Q: What is the target, and where does the binder sit?

A: It is a head-tail adaptor protein from Pseudomonadota, possibly just one domain. The site lies mostly on strands, with neighbouring helix and loop residues. All structures and binding effects here are computed predictions, not laboratory measurements.

Q: The target sequence is: MASKLPADGELNRRINLRLRTDVPNASMGTDEVYSAGIWRWAKKEPIRSIAIRAGENTGEEPTDLFWVRWASGTKPDDITLAHVIDFGGHRFRVLDTIDVDDLHQFTRITAKDLGVIDVP

The starting minibinder, 72 residues long, is: SNFSDAEKEKFWAKILKIATKAVKEAPKMSAKEHMKKLKKQPFSKKERAFVKFARESIINEFEKLKKEAANQ

Predicted structure:
Amino acid sequence: MASKLPADGELNRRINLRLRTDVPNASMGTDEVYSAGIWRWAKKEPIRSIAIRAGENTGEEPTDLFWVRWASGTKPDDITLAHVIDFGGHRFRVLDTIDVDDLHQFTRITAKDLGVIDVP
Amino acid sequence: SNFSDAEKEKFWAKILKIATKAVKEAPKMSAKEHMKKLKKQPFSKKERAFVKFARESIINEFEKLKKEAANQ
Repeated sequence: MASKLPADGELNRRINLRLRTDVPNASMGTDEVYSAGIWRWAKKEPIRSIAIRAGENTGEEPTDLFWVRWASGTKPDDITLAHVIDFGGHRFRVLDTIDVDDLHQFTRITAKDLGVIDVP
Repeated sequence: SNFSDAEKEKFWAKILKIATKAVKEAPKMSAKEHMKKLKKQPFSKKERAFVKFARESIINEFEKLKKEAANQ
């Protein structure tokens, strides 16, 4: 299907885009540290099963698409595979980003729902 | 409805203030009851449209604030 740009009225989900950093701990392992993040308005859309990418055999099947404005902090070059999206008490791992239609209007983020955030 | 980025941030900040106060004053209030009280706020027409536009995000933030308050 041809890409469609989200309408401004579809950017109605308040998400937090955060960077994960693994920091060595005293037990020869690592602790996951998440940045304070940047808050953005996004469109969120679940991925239907027929949209599963061919050839992905890693167990990293995407679950959701997010669209945010293409802007400082949310351009494809600004968002890495170390980033997560927090929304609705769930954490989503970033799998891919694109500049939709190369128009510099929206960044589409492909993500996988990792489940409920377990915050002590 | 169309909202500018500035309008979204301004309206969201107002919503957060109301939610924070509501959780502090009535920590057992359900999200459903909170949303009913929001409908009774003296909001402008555009602010009321924003509440409808951001309904899911408002509910999620209210539940997050309740959880955080319960963990103090």

How do they meet?

A: Through binder helices 1 and 3. Binder K8, W12, F50, F53 and A54 surround target W41, while binder D5, E9 and E56 form salt bridges with target R69, R14 and R13, respectively.

Q: Estimate whether the binder mutation S57->W improves, impairs, or maintains binding.

A: It likely impairs it severely. Binder S57, on helix 3, hydrogen bonds to the backbone of target N12 and R14. With tryptophan, no reliable pose emerges, probably because the bulky ring cannot fit so close to the strand.

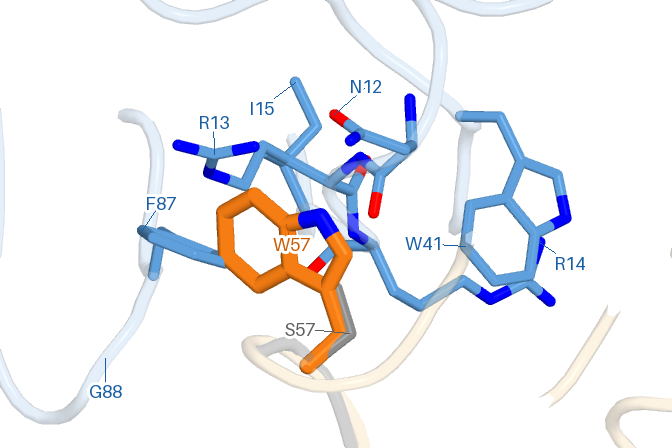
S57->W overlaid on the earlier pose near target N12, R14 and W41, with the old side chain gray, the new one orange and target residues blue. The close-ups each come from a single predicted structure, whose polar contacts are dashed; the description keeps to bonds found in a majority of the models.

Q: Does the F53->Y + E56->M + K67->P variant lose affinity?

A: Yes, predicted affinity falls sharply, and the placement becomes uncertain. Binder F53 lies against target G9, L11, N12 and W41, binder E56 meets target R13 and F87, and binder K67 only grazes target I117. An added hydroxyl, a lost charge or a proline in helix 3 could each be responsible.

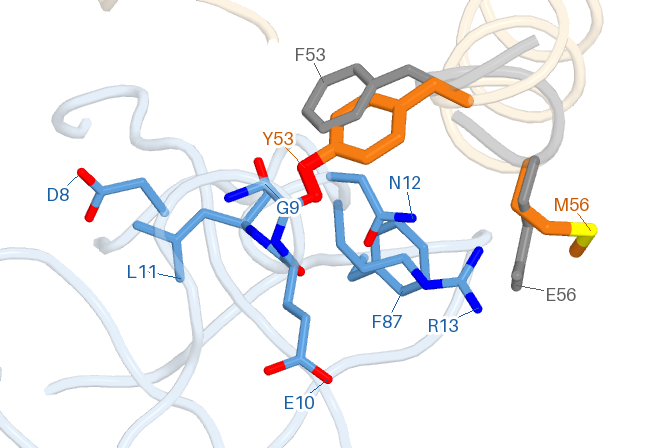
F53->Y + E56->M near target G9, L11, N12, R13 and F87.

Q: Consider S1->Q + S57->Y + K64->V. Does it raise, lower, or preserve binding?

A: It lowers predicted binding greatly, leaving no dependable pose. Binder S1 and K64 only brush target G9 and W39, respectively. Suspicion falls on another large ring replacing binder S57, although this variant does not isolate it.

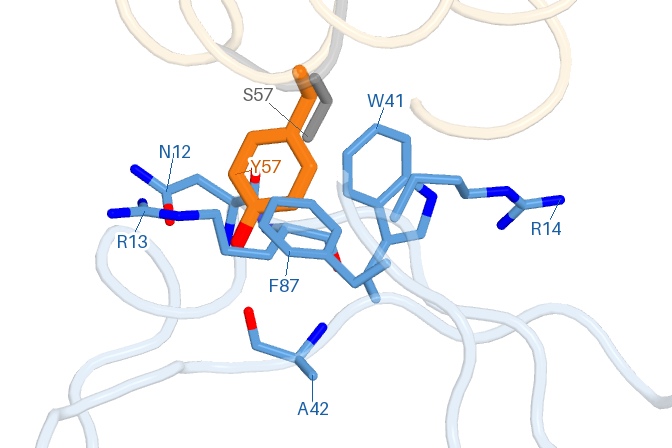
S57->Y overlaid on the earlier pose near target N12, R14 and W41.

Q: Would K8->Q + F53->T + E56->Y improve, impair, or maintain binding?

A: It likely impairs it badly, with no clear docking. Binder K8, on helix 1, hydrogen bonds to the backbone of target L11 and rests on target W41. This variant shortens that side chain while removing the binder's ring at 53 and charge at 56, so the blame cannot be divided.

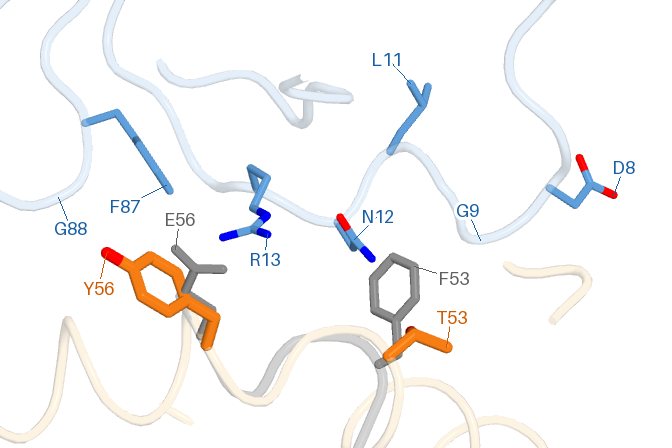
F53->T + E56->Y near target G9, N12, R13 and F87.

Q: Does E9->Q cost affinity?

A: Yes, modelled affinity drops, and the pose is uncertain. Binder E9, on helix 1, makes a salt bridge to target R14 and a hydrogen bond to target W41. Glutamine has a similar size and can still hydrogen bond, which suggests that the negative charge matters.

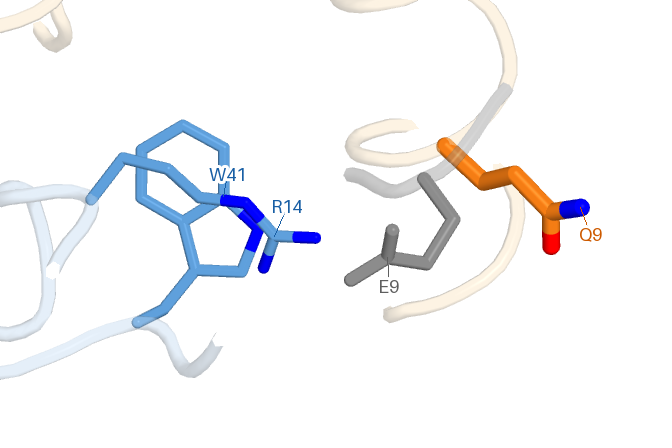
E9->Q beside target R14 and W41.

Q: Consider F50->I. Does binding rise, fall, or hold?

A: It falls steeply in the prediction, with no settled pose. Binder F50, on helix 3, presses against target W41. Isoleucine is also hydrophobic, so the ring's reach or flat face is probably what is missing.

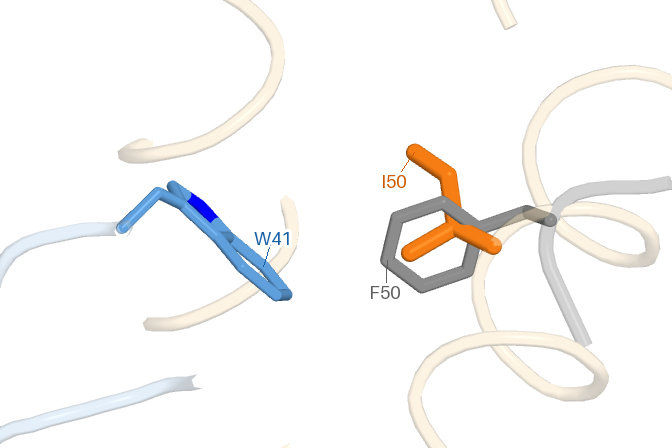
F50->I beside target W41.

Q: What is your estimate for A54->M?

A: It likely impairs binding greatly. Binder A54, a turn further along, also touches target W41. The variant cannot be placed reliably, perhaps because a space that suits a methyl group is too tight for methionine.

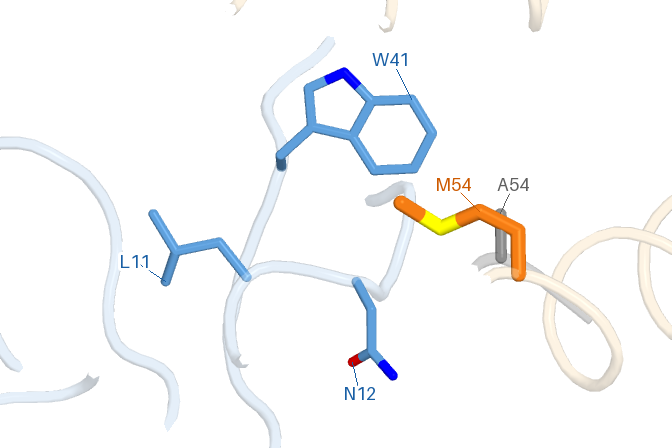
A54->M near target L11, N12 and W41.

Q: Does the D5->A + W12->I variant lose affinity?

A: Yes, a large loss is predicted, without a trustworthy pose. On helix 1, alanine removes the charge paired with target R69, and isoleucine removes the ring lying against target R14 and W41. Either could contribute.

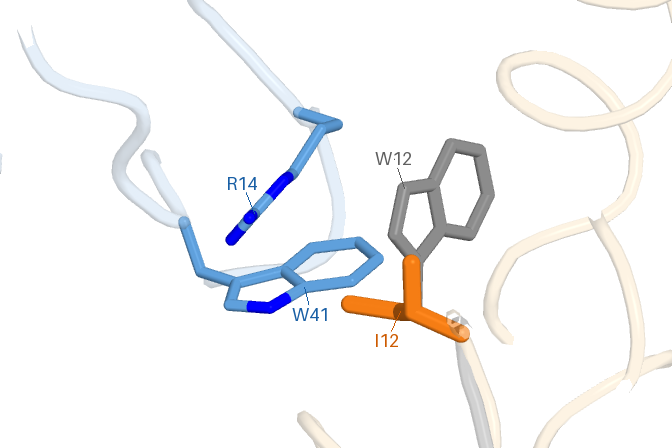
W12->I overlaid on the earlier pose beside target R14 and W41.

Q: Take K8->Y + A54->Y. Does it raise, lower, or preserve binding?

A: It lowers expected binding drastically, and no convincing complex forms. Both binder positions contact target W41, so two tyrosines may crowd it, and the lysine that bonds to target L11 is gone. The start remains the best design so far.

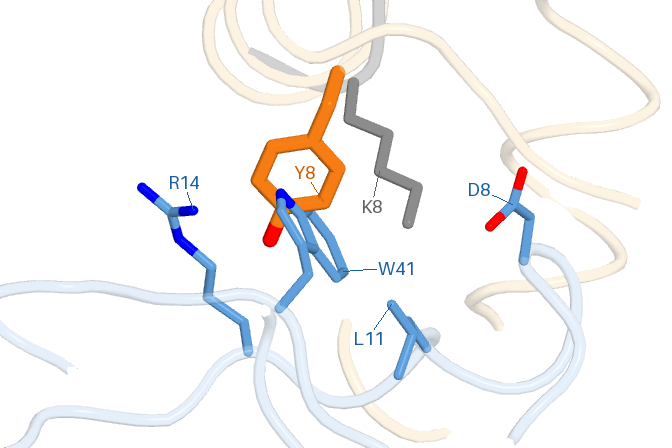
K8->Y overlaid on the earlier pose near target L11 and W41.

Q: Estimate the effect of W12->F + K64->L.

A: It likely improves binding, and this becomes the best design so far. Binder F12 keeps the contacts with target R14 and W41, so a smaller aromatic ring seems sufficient. Binder L64, like the lysine, only skims target W39.

Elsewhere, binder S57 gains contact with target W41, and binder N60 hydrogen bonds to the backbone of target G88. Binder F53 and E56 lose their packing with target W41 and F87, respectively. Neither mutation can be credited alone.

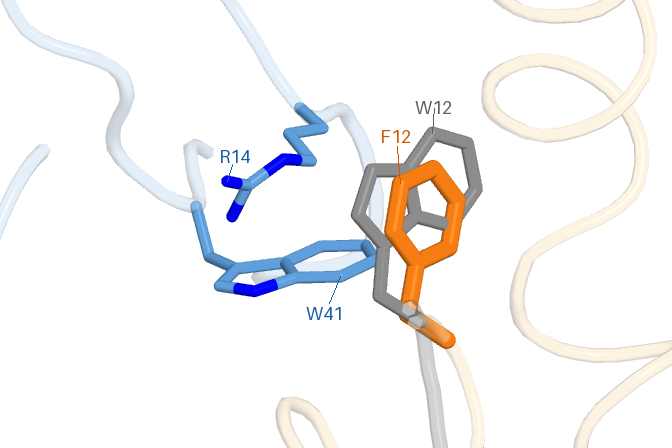
W12->F beside target R14 and W41.

Q: Does adding F53->M + L64->Q to that design cost affinity?

A: Yes, computed affinity declines. Binder M53 keeps target G9 and N12 but loses target L11, and binder Q64 grazes target V119 instead of W39. The new contacts of binder S57 and N60 disappear, although binder F3 gains a backbone hydrogen bond to target D8 and binder E56 regains target F87. A ring may fill position 53 better, but the second mutation clouds that inference.

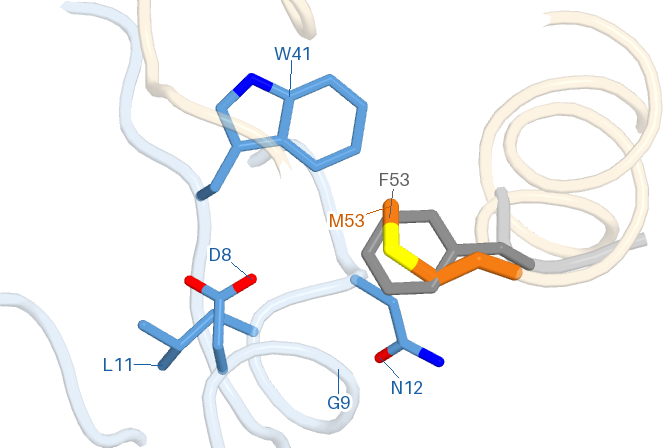
F53->M near target G9, L11, N12 and W41.

Q: Consider S4->T. Does binding rise, fall, or hold?

A: It is predicted to fall. Neither residue at this binder loop position steadily touches the target. Binder N60 loses its hydrogen bond to target G88 while binder E56 picks up target F87, so the effect may be indirect.

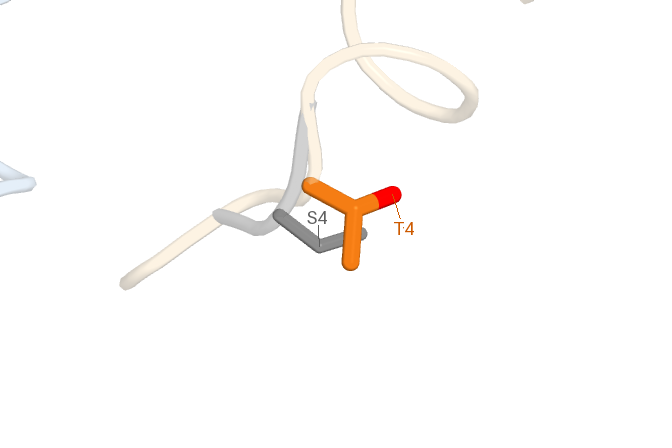
S4->T, with no target residue close enough to draw.

Q: Would K28->D improve, impair, or maintain binding?

A: It likely improves it, and the mutation is carried forward. This binder loop position makes no lasting target contact with either charge. Binder D5 gains packing against target R69, while binder E56 loses its salt bridge to target R13. These shifts do not clearly explain the gain.

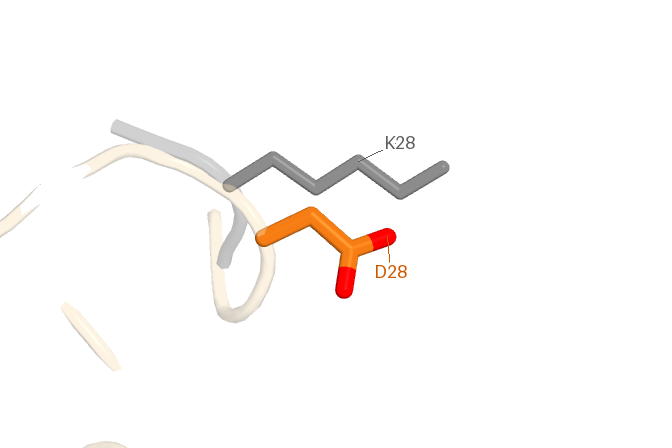
K28->D, with no target residue close enough to draw.

Q: Does the D5->E + I15->V + L16->K variant lose affinity?

A: No, it gains predicted affinity and becomes the best design so far. Binder E5 gives up the salt bridge and packing with target R69, and only brushes target L11, W41 and R69. Binder positions 15 and 16, also on helix 1, have no steady target contact before or after. The contacts leave the gain unexplained, but that salt bridge appears dispensable here.

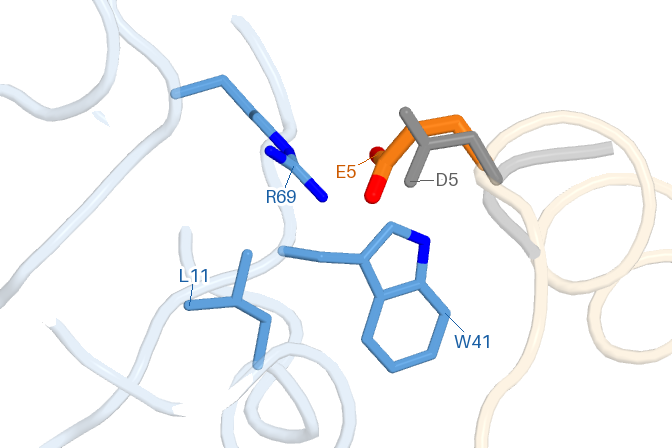
D5->E near target L11, W41 and R69.

Q: Consider S4->T + F11->Y. Does it raise, lower, or preserve binding?

A: It roughly preserves modelled binding and is not kept. Neither the binder's loop position 4 nor its helix 1 position 11 engages the target steadily, before or after. S4->T alone is unfavorable in the earlier design, and either the tyrosine or the changed background could account for the difference.

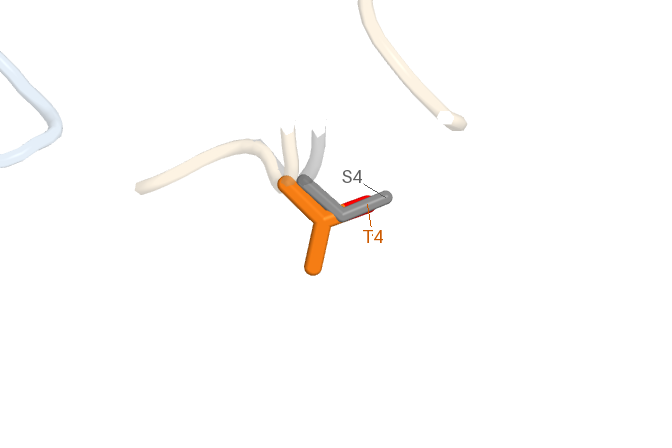
S4->T, with no target residue within drawing range.

Q: Estimate the effect of T20->I.

A: It likely maintains binding, so the best design so far is unchanged. Neither threonine nor isoleucine at this helix 1 position makes a lasting target contact, which fits a neutral result.

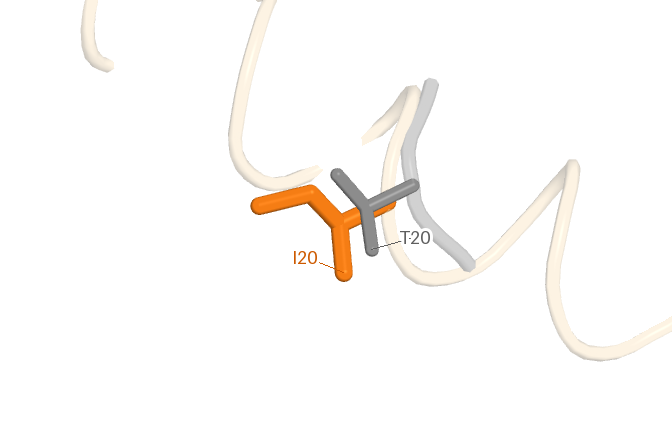
T20->I, with no target residue within drawing range.

Q: Which design is best overall?

A: The one carrying D5->E + W12->F + I15->V + L16->K + K28->D + K64->L. It is predicted to bind far better than the start, with a confidently modelled interface.

Its sequence is: SNFSEAEKEKFFAKVKKIATKAVKEAPDMSAKEHMKKLKKQPFSKKERAFVKFARESIINEFELLKKEAANQ

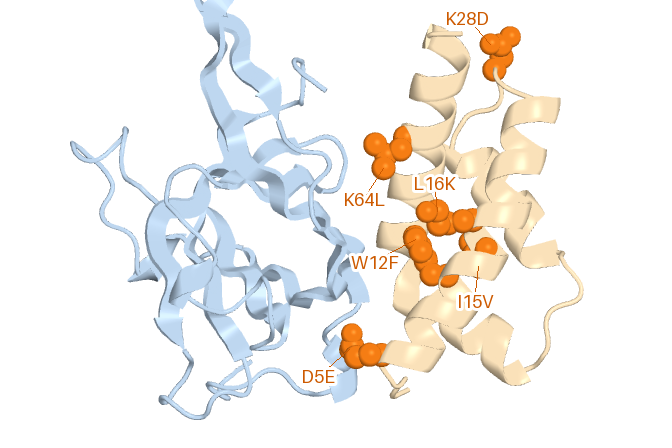
The final complex, with the target pale blue, the binder pale orange and side chains that differ from the start as orange spheres.

Q: What does this target want from a binder?

A: The predictions favor a close fit around target W41, with aromatic rings at binder positions 12 and 50 and small side chains at binder A54 and S57. The serine also bonds to the backbone of target N12 and R14. They favor binder E9 as a negative partner for target R14, binder K8 reaching the backbone of target L11, and binder F53 covering target G9, L11 and N12.

At the edges, binder E56 lies against target R13 and F87, while binder N60 and N2 hydrogen bond to the backbone of target G88 and G9, respectively. The starting salt bridges to target R13 and R69 appear optional.

The predicted gains come from variants that keep the core chemistry, trimming one ring and altering positions at or beyond the rim. The predictions argue against bulk at binder 54 or 57, neutralizing binder E9, and replacing the interface rings with non-aromatic side chains, most clearly at binder F50.